Target, bacterial 50S ribosomal protein L15: MPKRGFTNINRKEYAVVNLDALNRFEDGTEVTPELLIETGVVSNEKAGVKVLAKGKVEKKLTVKAHKFSSAAKEAIEAAGGQTEVI

Starting antibody Fv: VH: EVQLVQSGAEVKKPGSSVKVSCKASGYFVSRAYISWVRQAPGQGLEWMGEISLKYGNPYYAQKFQGRVTITADESTSTAYMELSSLRSEDTAVYYCARFHRKLRVIFYWGQGTLVTVSS VL: NFMLTQPHSVSESPGKTVTISCTRSSGSIGDNDVQWYQQRPGSAPTTVIYRNTRRPSGVPDRFSGSIDSSSNSASLTISGLKTEDEADYYCQSSDSSLDVEVFGGGTKLTVL

Modelled complex:
Amino acid sequence: MPKRGFTNINRKEYAVVNLDALNRFEDGTEVTPELLIETGVVSNEKAGVKVLAKGKVEKKLTVKAHKFSSAAKEAIEAAGGQTEVI
Amino acid sequence: EVQLVQSGAEVKKPGSSVKVSCKASGYFVSRAYISWVRQAPGQGLEWMGEISLKYGNPYYAQKFQGRVTITADESTSTAYMELSSLRSEDTAVYYCARFHRKLRVIFYWGQGTLVTVSS
Amino acid sequence: NFMLTQPHSVSESPGKTVTISCTRSSGSIGDNDVQWYQQRPGSAPTTVIYRNTRRPSGVPDRFSGSIDSSSNSASLTISGLKTEDEADYYCQSSDSSLDVEVFGGGTKLTVL
């Protein structure tokens, strides 16, 4: 019975970054997982960085992350920014 | 962006001291650690020590204990490395680097400062 | 504290795969994460692997890192070698009991 010794290996746990956290960056900033770690927005990147649509982004940013929700991608682009899945 | 800008190249005589500055700018958080790493010509990277910009508590490699002094000025986001009793073997490029203490990794390096020790 | 030993040089042809080893002299390689830095001539180092296996953004996926507990070593593997990969490579780990950083001696990679 291996269930006791296993975490479900298909379940990835992402470091969540909400849109409102991105407003600390100035327009034109390239936001990467390394910058998010450096600034303390992310303390543990886990399986990677996932951007979710909670809050609003008011800055024009290029955001590089491992995952985006559809709503987060749309919001970043509507603010004049760009998204890139890495 | 995160930037580390170092003071310019220096030419020193044996027995003297050198003090290299490293100014951190951009999205650099108050808990930043600055490490000092040197590289003699044709040689590898050699860790010298590090300091917290906020708390000012330096750590030194044993090899440099007693000759190196690392300090920080939080108000200017600047770290300093002073190496005394210079010898020709201290000729090297001296790098400062933003050391992420939790991940124990460097993502950002200064441009390097060449220190030449010659008579 | 411990030492990290790397081969002095390795060489391989474009398109091939090279592996650079980093052997820890005392204690376990698994006790502290291993980072890898690339340094091209005249430039400051850049990070290609951190936390044993992770790539920073912008580093091609042909760069990979691994740990081997049985040989007490870490490895950087570069597949599909390109001439631009010709550089010096350094491993780094921490001695967290002494709060010091340890660099390997470096490996010169030549792409022929």

The site was an acidic patch of the target, centred on a helix carrying Glu34, Leu35, Ile37, Glu38 and Thr39, with Phe25 and Glu26 in the loop before it and Glu45 and Lys46 in the loop after. Every structure and every effect on binding described here came from computation, not experiment. Residues were numbered sequentially along each chain.

In the starting model, heavy Tyr27 lay against target Phe25, Leu35 and Thr39. Heavy CDR3 covered the helix, where its Arg98 formed a salt bridge with target Glu38. In light CDR2, Arg54 paired with target Glu45, while Pro56 and Ser57 met target Glu34. Each variant was made from the working design, the best one up to that point.

Heavy K102Y with light R51Y ranked worse than the start. Heavy Lys102 in CDR3 had only brushed target Ser43, and light Arg51 in CDR2 had grazed target Asn44 and Glu45, yet the variant could not be placed reliably on the target. Removing two positive charges near an acidic surface may have cost more than those faint contacts suggested.

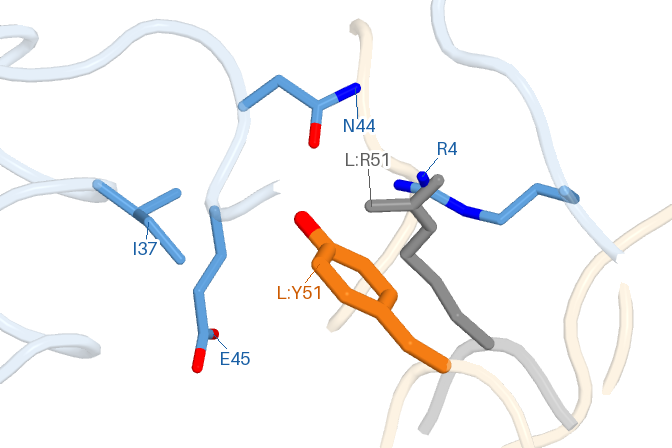
Light R51Y near target Ile37, Asn44 and Glu45, with the old side chain in gray, the new one in orange and target residues in blue. These views use one predicted model apiece and draw its polar contacts as dashes; only those that persist from model to model count as bonds in the text.

With heavy H100N and light P56F, predicted affinity increased, and this became the working design. Heavy His100 in CDR3 had touched target Ile37 and hydrogen-bonded to its backbone; the smaller asparagine bonded to Glu38 instead. Light Phe56 lay against target Glu34 as the proline had, probably offering a broader surface. Light Tyr50 also gained a hydrogen bond and close contact with that glutamate, and heavy Phe28 replaced heavy Val29 against target Thr39. Either swap could have produced the gain.

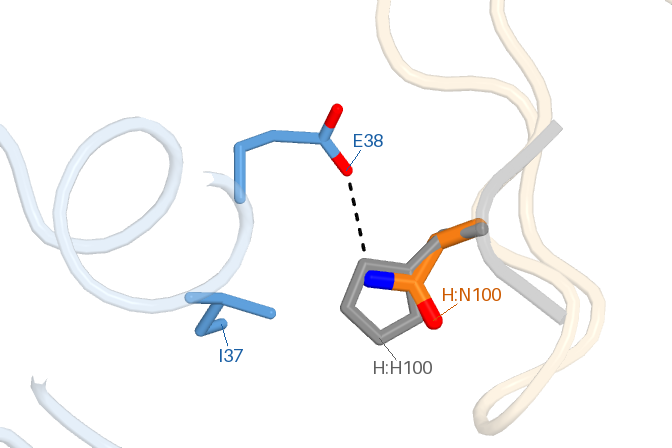
Heavy H100N beside target Ile37 and Glu38.

Heavy F28S, heavy N100V and light F56Y together were predicted to bind much more weakly, and gave no dependable model of the complex. Serine removed the CDR1 ring that had rested on target Thr39, valine could not supply asparagine's hydrogen bond to target Glu38, and tyrosine added a hydroxyl to the ring beside target Glu34. Their separate costs remained unknown.

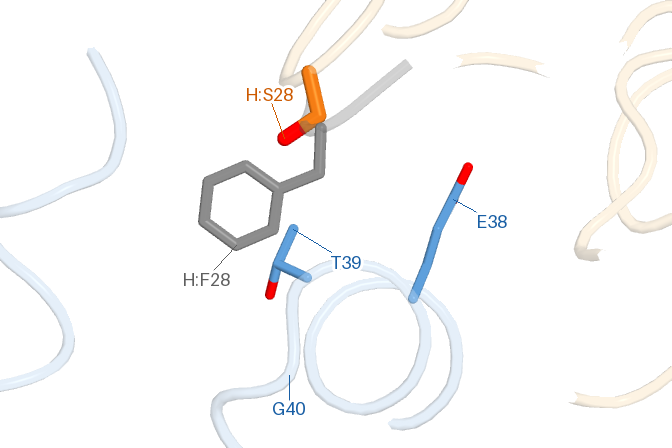
Heavy F28S with target Glu38, Thr39 and Gly40.

Heavy F28A plus light F56P ranked far worse. The swaps took aromatic rings away from target Thr39 and Glu34, respectively, and the binding arrangement became uncertain. Light Pro56 had been compatible with the starting complex, so the lost heavy-chain ring may have contributed.

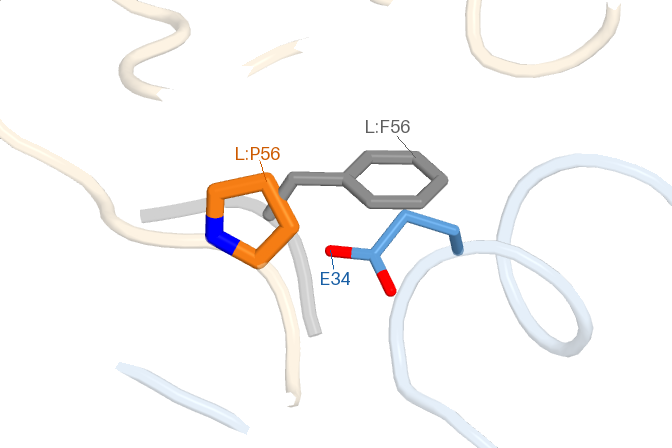
Light F56P and target Glu34, with the variant laid onto the earlier design's pose.

Predicted affinity was far lower with light R54D and F56N, and the Fv had no clear placement. Light Arg54 had formed a salt bridge with target Glu45 and hydrogen bonds to the backbone of Lys46 and Ala47. Aspartate could not donate those bonds and would be expected to repel the glutamate, while asparagine gave up the ring against target Glu34.

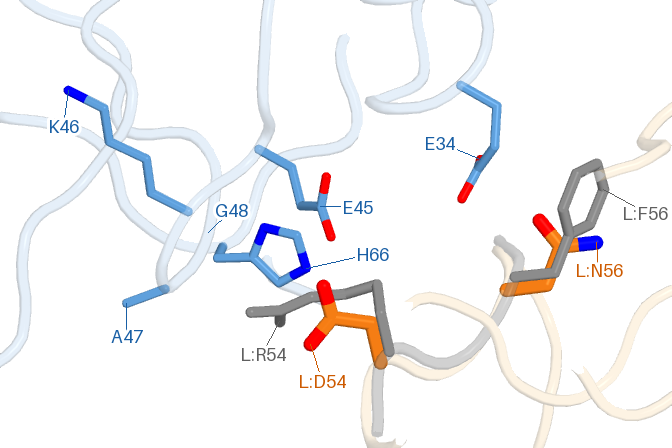
Light R54D and F56N laid onto the earlier design's pose, near target Glu34, Glu45, Lys46 and Ala47.

Heavy R101K with light T53I and D99N ranked better, and all three swaps were carried forward. These positions, in heavy CDR3, light CDR2 and light CDR3, made no lasting contact with the target before or after, so contacts did not explain the gain. Removing a negative charge may have suited the acidic site, or the loops may have been better supported.

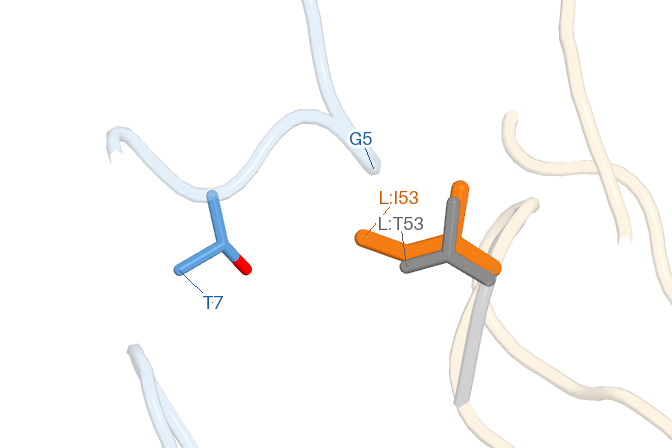
Light T53I with target Gly5 and Thr7.

Light D33E and S57F were predicted to weaken binding greatly, leaving no trustworthy arrangement of the complex. Light Asp33 in CDR1 had no regular partner on the target. Light Ser57, however, had sat against target Thr32 and hydrogen-bonded to Glu34 through both backbone and side chain. Phenylalanine lacked the hydroxyl and was probably too bulky there.

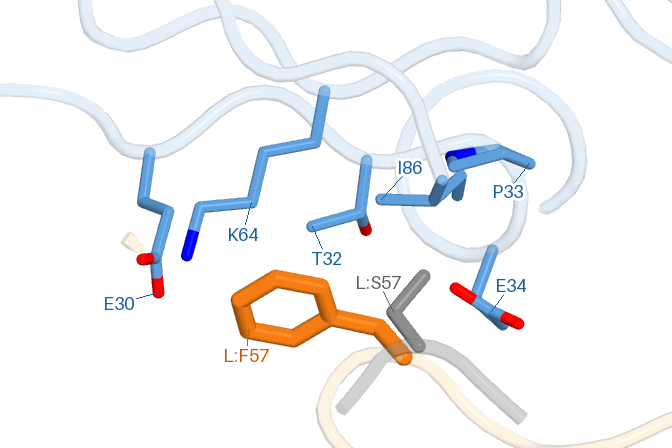
Light S57F among target Thr32, Pro33, Glu34 and Ile86.

The variant carrying light F56H and S57T ranked far worse. Locally the contacts held: histidine stayed against target Glu34 and added a hydrogen bond, while threonine kept serine's interactions and also reached target Ile86. But the Fv shifted. Heavy Tyr27 lost its hold on target Phe25 and the Glu26 backbone, and heavy Asn100 lost its bond to target Glu38. The local gains seemed to be outweighed by losses across the interface.

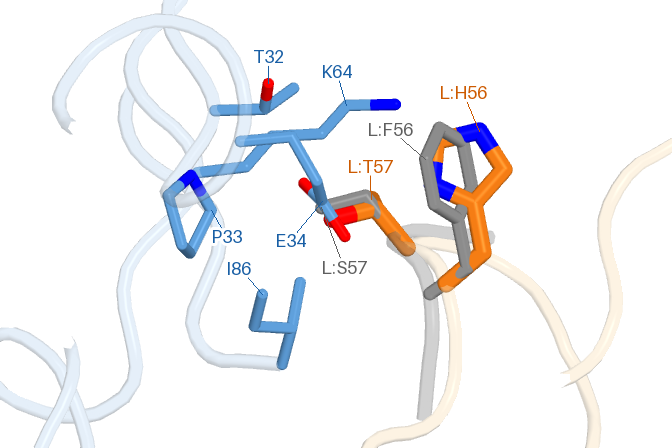
Light F56H and S57T beside target Thr32, Pro33, Glu34 and Ile86.

Predicted affinity decreased sharply with light D33T and F56R, and no reliable binding mode emerged. Of the two original residues, only light Phe56 had consistently touched the target, at Glu34. Arginine might have seemed a natural partner for that glutamate, but in this pairing opposite charge apparently did not make up for the lost ring.

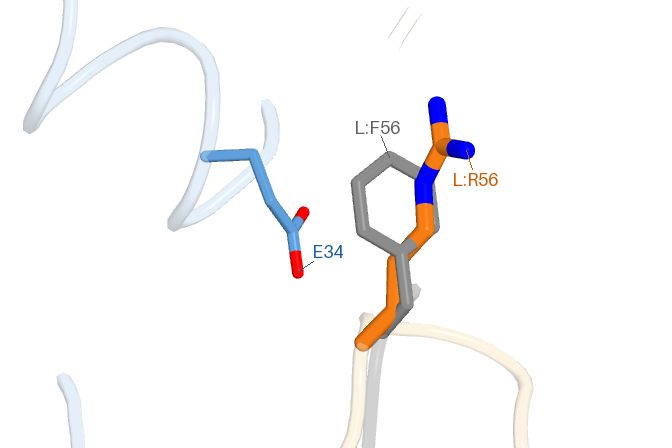
Light F56R next to target Glu34.

Heavy Y55D and N57K gave higher predicted affinity and entered the working design. Neither CDR2 position engaged the target steadily, with the old side chains or the new. Elsewhere, heavy Arg98 gained close contact with its salt-bridge partner, target Glu38. An indirect effect seemed likely, though the contacts did not reveal how it arose.

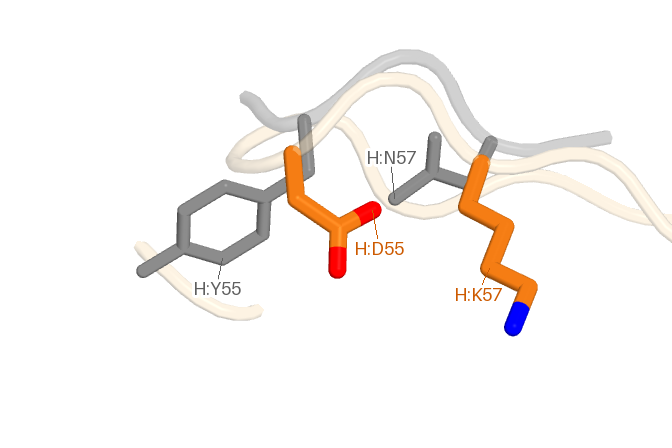
Heavy Y55D and N57K, with no target residue close enough to be drawn.

Light N32D combined with light F56P was predicted to bind far more weakly, and its position on the target was unresolved. Light Asn32 in CDR1 had made no stable contact, although aspartate added negative charge to a binder facing an acidic site. Proline again removed the ring from target Glu34, adding to the suspicion that light Phe56 mattered.

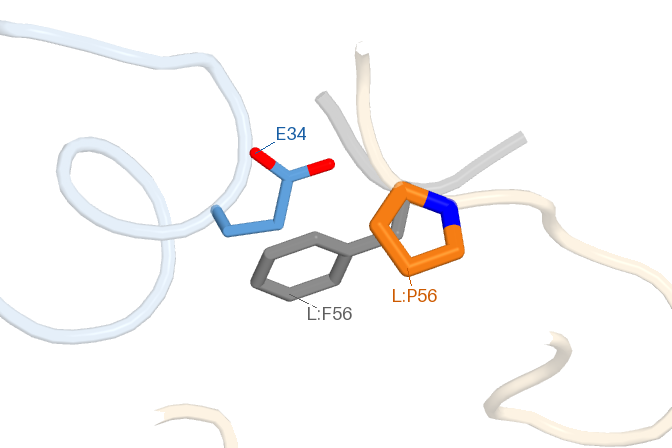
Light F56P beside target Glu34.

Heavy N100Y, heavy Y108N and light R54L ranked far worse as a set, with no convincing complex. By then heavy Asn100 only skimmed target Ile37 and Glu38, whereas heavy Tyr108 at the end of CDR3 lay against Glu38. Asparagine gave up that ring, and leucine could reproduce neither light Arg54's salt bridge to target Glu45 nor its bond to the Lys46 backbone. Both were plausible causes.

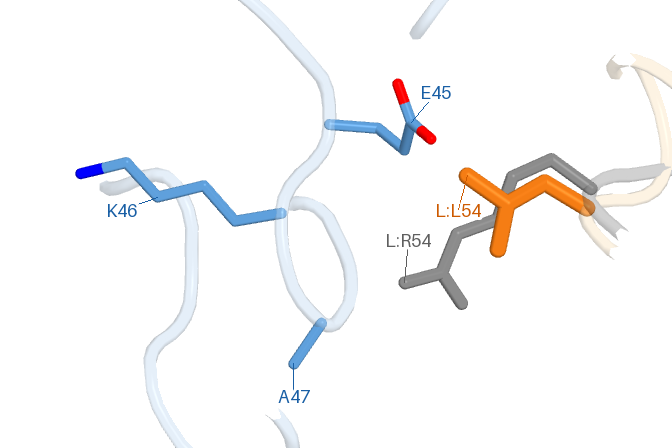
Light R54L laid onto the earlier design's pose, with target Glu45, Lys46 and Ala47.

For heavy R98H with K102Q, predicted affinity was much lower. Histidine still hydrogen-bonded to target Glu38, but arginine's salt bridge and close fit were gone, and heavy Tyr108 also lost contact with that glutamate. Glutamine gave up a positive charge and a glancing touch on target Ser43. A hydrogen bond alone appeared to be a poor substitute for the charge pair at Glu38.

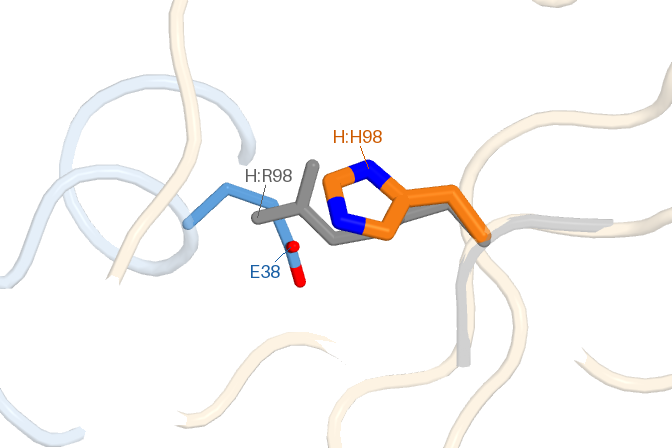
Heavy R98H facing target Glu38.

Heavy L103E with light F56N and S57G was predicted to weaken binding severely, and the Fv could not be positioned with confidence. Heavy Leu103 in CDR3 had rested against target Asn44, so glutamate probably brought an acid close to an already acidic loop. The light-chain swaps removed both a ring and a hydroxyl from around target Glu34.

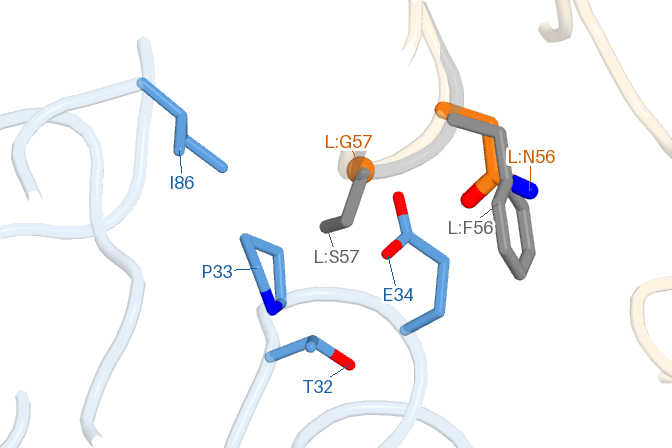
Light S57G and F56N laid onto the earlier design's pose, near target Thr32, Pro33, Glu34 and Ile86.

Heavy K102S and light Y50N ranked far worse and yielded no well-defined complex. Heavy Lys102 had been marginal at target Ser43. Light Tyr50, although a framework residue, had pressed against target Glu34 and hydrogen-bonded to it. Asparagine could also donate a hydrogen bond, but probably lacked the reach and surface to stand in for tyrosine.

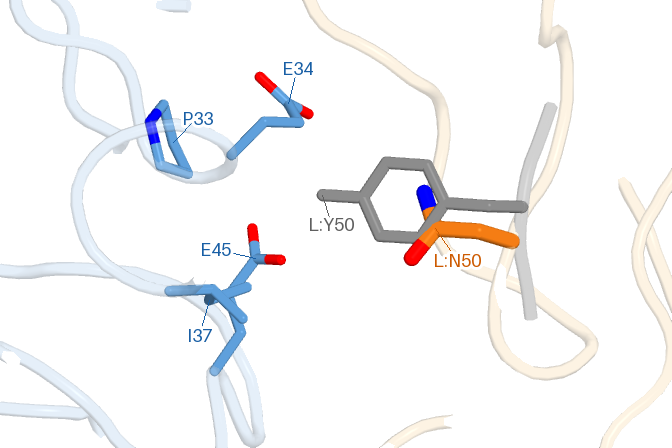
Light Y50N with target Pro33, Glu34, Ile37 and Glu45.

Heavy F107N and Y108K brought a large decrease in predicted affinity. Heavy Phe107 in CDR3 had spanned target Glu34, Ile37 and Glu38; asparagine made only a hydrogen bond to Glu38. Lysine, despite its charge, lost tyrosine's contact with Glu38 and found no lasting partner. The Fv moved, bringing heavy Phe28 onto target Glu38 and Thr39 and drawing heavy Tyr27 away from target Glu26 and Leu35 toward Arg24. Heavy Val29 lost its backbone bond to target Glu38. The two rings had probably helped to seat the helix.

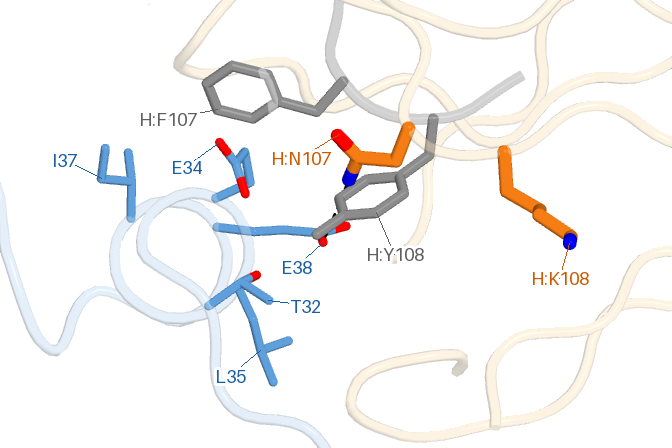
Heavy F107N and Y108K along target Glu34, Leu35, Ile37 and Glu38.

Heavy R98D paired with light S57Y was predicted to bind much more weakly, with no settled placement. Aspartate put a like charge where arginine had paired with target Glu38. Tyrosine retained a hydroxyl, but on a large ring that was unlikely to fit where serine had met target Thr32 and Glu34.

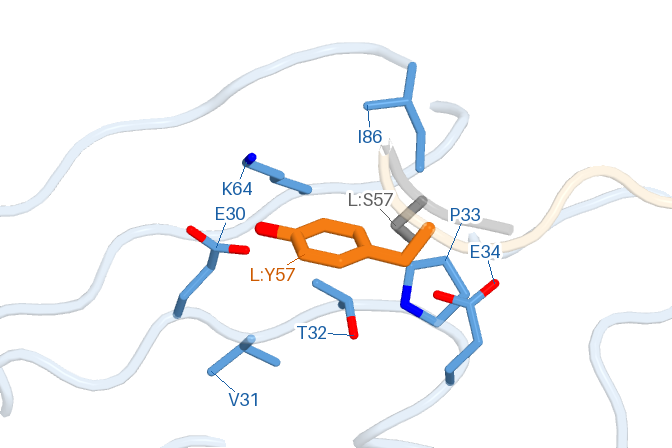
Light S57Y laid onto the earlier design's pose, among target Thr32, Pro33, Glu34 and Ile86.

Heavy Y27W with light R51Y and F56R ranked far worse, and the modelled complex was too uncertain to interpret. Heavy Tyr27 in CDR1 had nestled among target Phe25, Leu35 and Thr39, bonding to Thr29 and the Glu26 backbone; tryptophan was larger and had no hydroxyl. Light Arg51 had by then formed a salt bridge with target Glu45, which tyrosine could not keep, and light Phe56's ring was again taken from target Glu34. Any of these could have contributed.

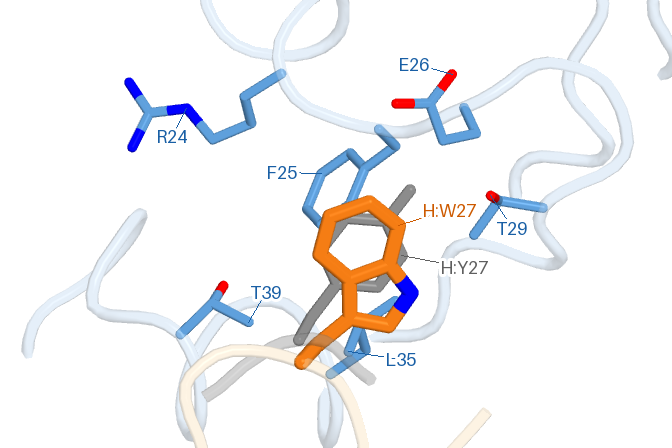
Heavy Y27W among target Phe25, Glu26, Thr29, Leu35 and Thr39.

The best design overall carried heavy Y55D, N57K, H100N and R101K with light T53I, P56F and D99N. It ranked far better than the start, and its interface was predicted with moderate confidence.

Final design: VH: EVQLVQSGAEVKKPGSSVKVSCKASGYFVSRAYISWVRQAPGQGLEWMGEISLKDGKPYYAQKFQGRVTITADESTSTAYMELSSLRSEDTAVYYCARFNKKLRVIFYWGQGTLVTVSS VL: NFMLTQPHSVSESPGKTVTISCTRSSGSIGDNDVQWYQQRPGSAPTTVIYRNIRRFSGVPDRFSGSIDSSSNSASLTISGLKTEDEADYYCQSSDSSLNVEVFGGGTKLTVL

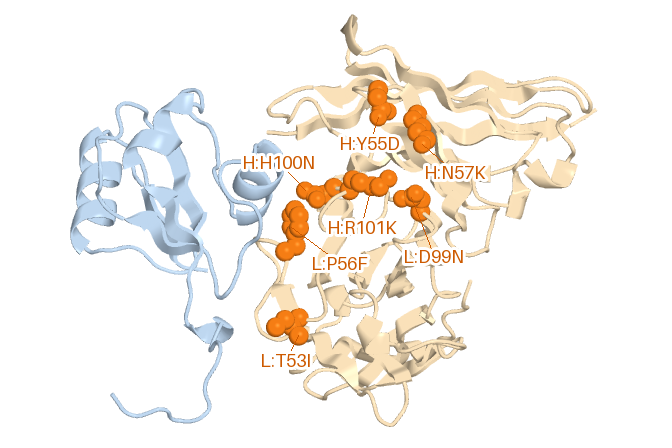
The whole final complex, with the target in pale blue, the binder in pale orange and side chains that differ from the start as orange spheres.

Taken together, the predictions favored a binder that surrounded the target's glutamates with positive charge, hydrogen-bond donors and aromatic rings. Target Glu38 was best served by arginine at heavy 98, supported by rings at heavy 107 and 108, and target Glu45 by arginines at light 51 and 54. Target Glu34 suited neutral partners: tyrosine at light 50, phenylalanine at light 56 and a small serine at light 57. Tyrosine at heavy 27 supplied both a ring and hydrogen bonding for the patch around target Phe25 and Leu35.

The predictions disfavored variants that replaced those arginines, added acids at the interface, traded its rings for polar or charged side chains, or enlarged light Ser57. Some gains came from positions with no steady contact at all. Because every variant combined swaps, each preference at a single position remained an inference.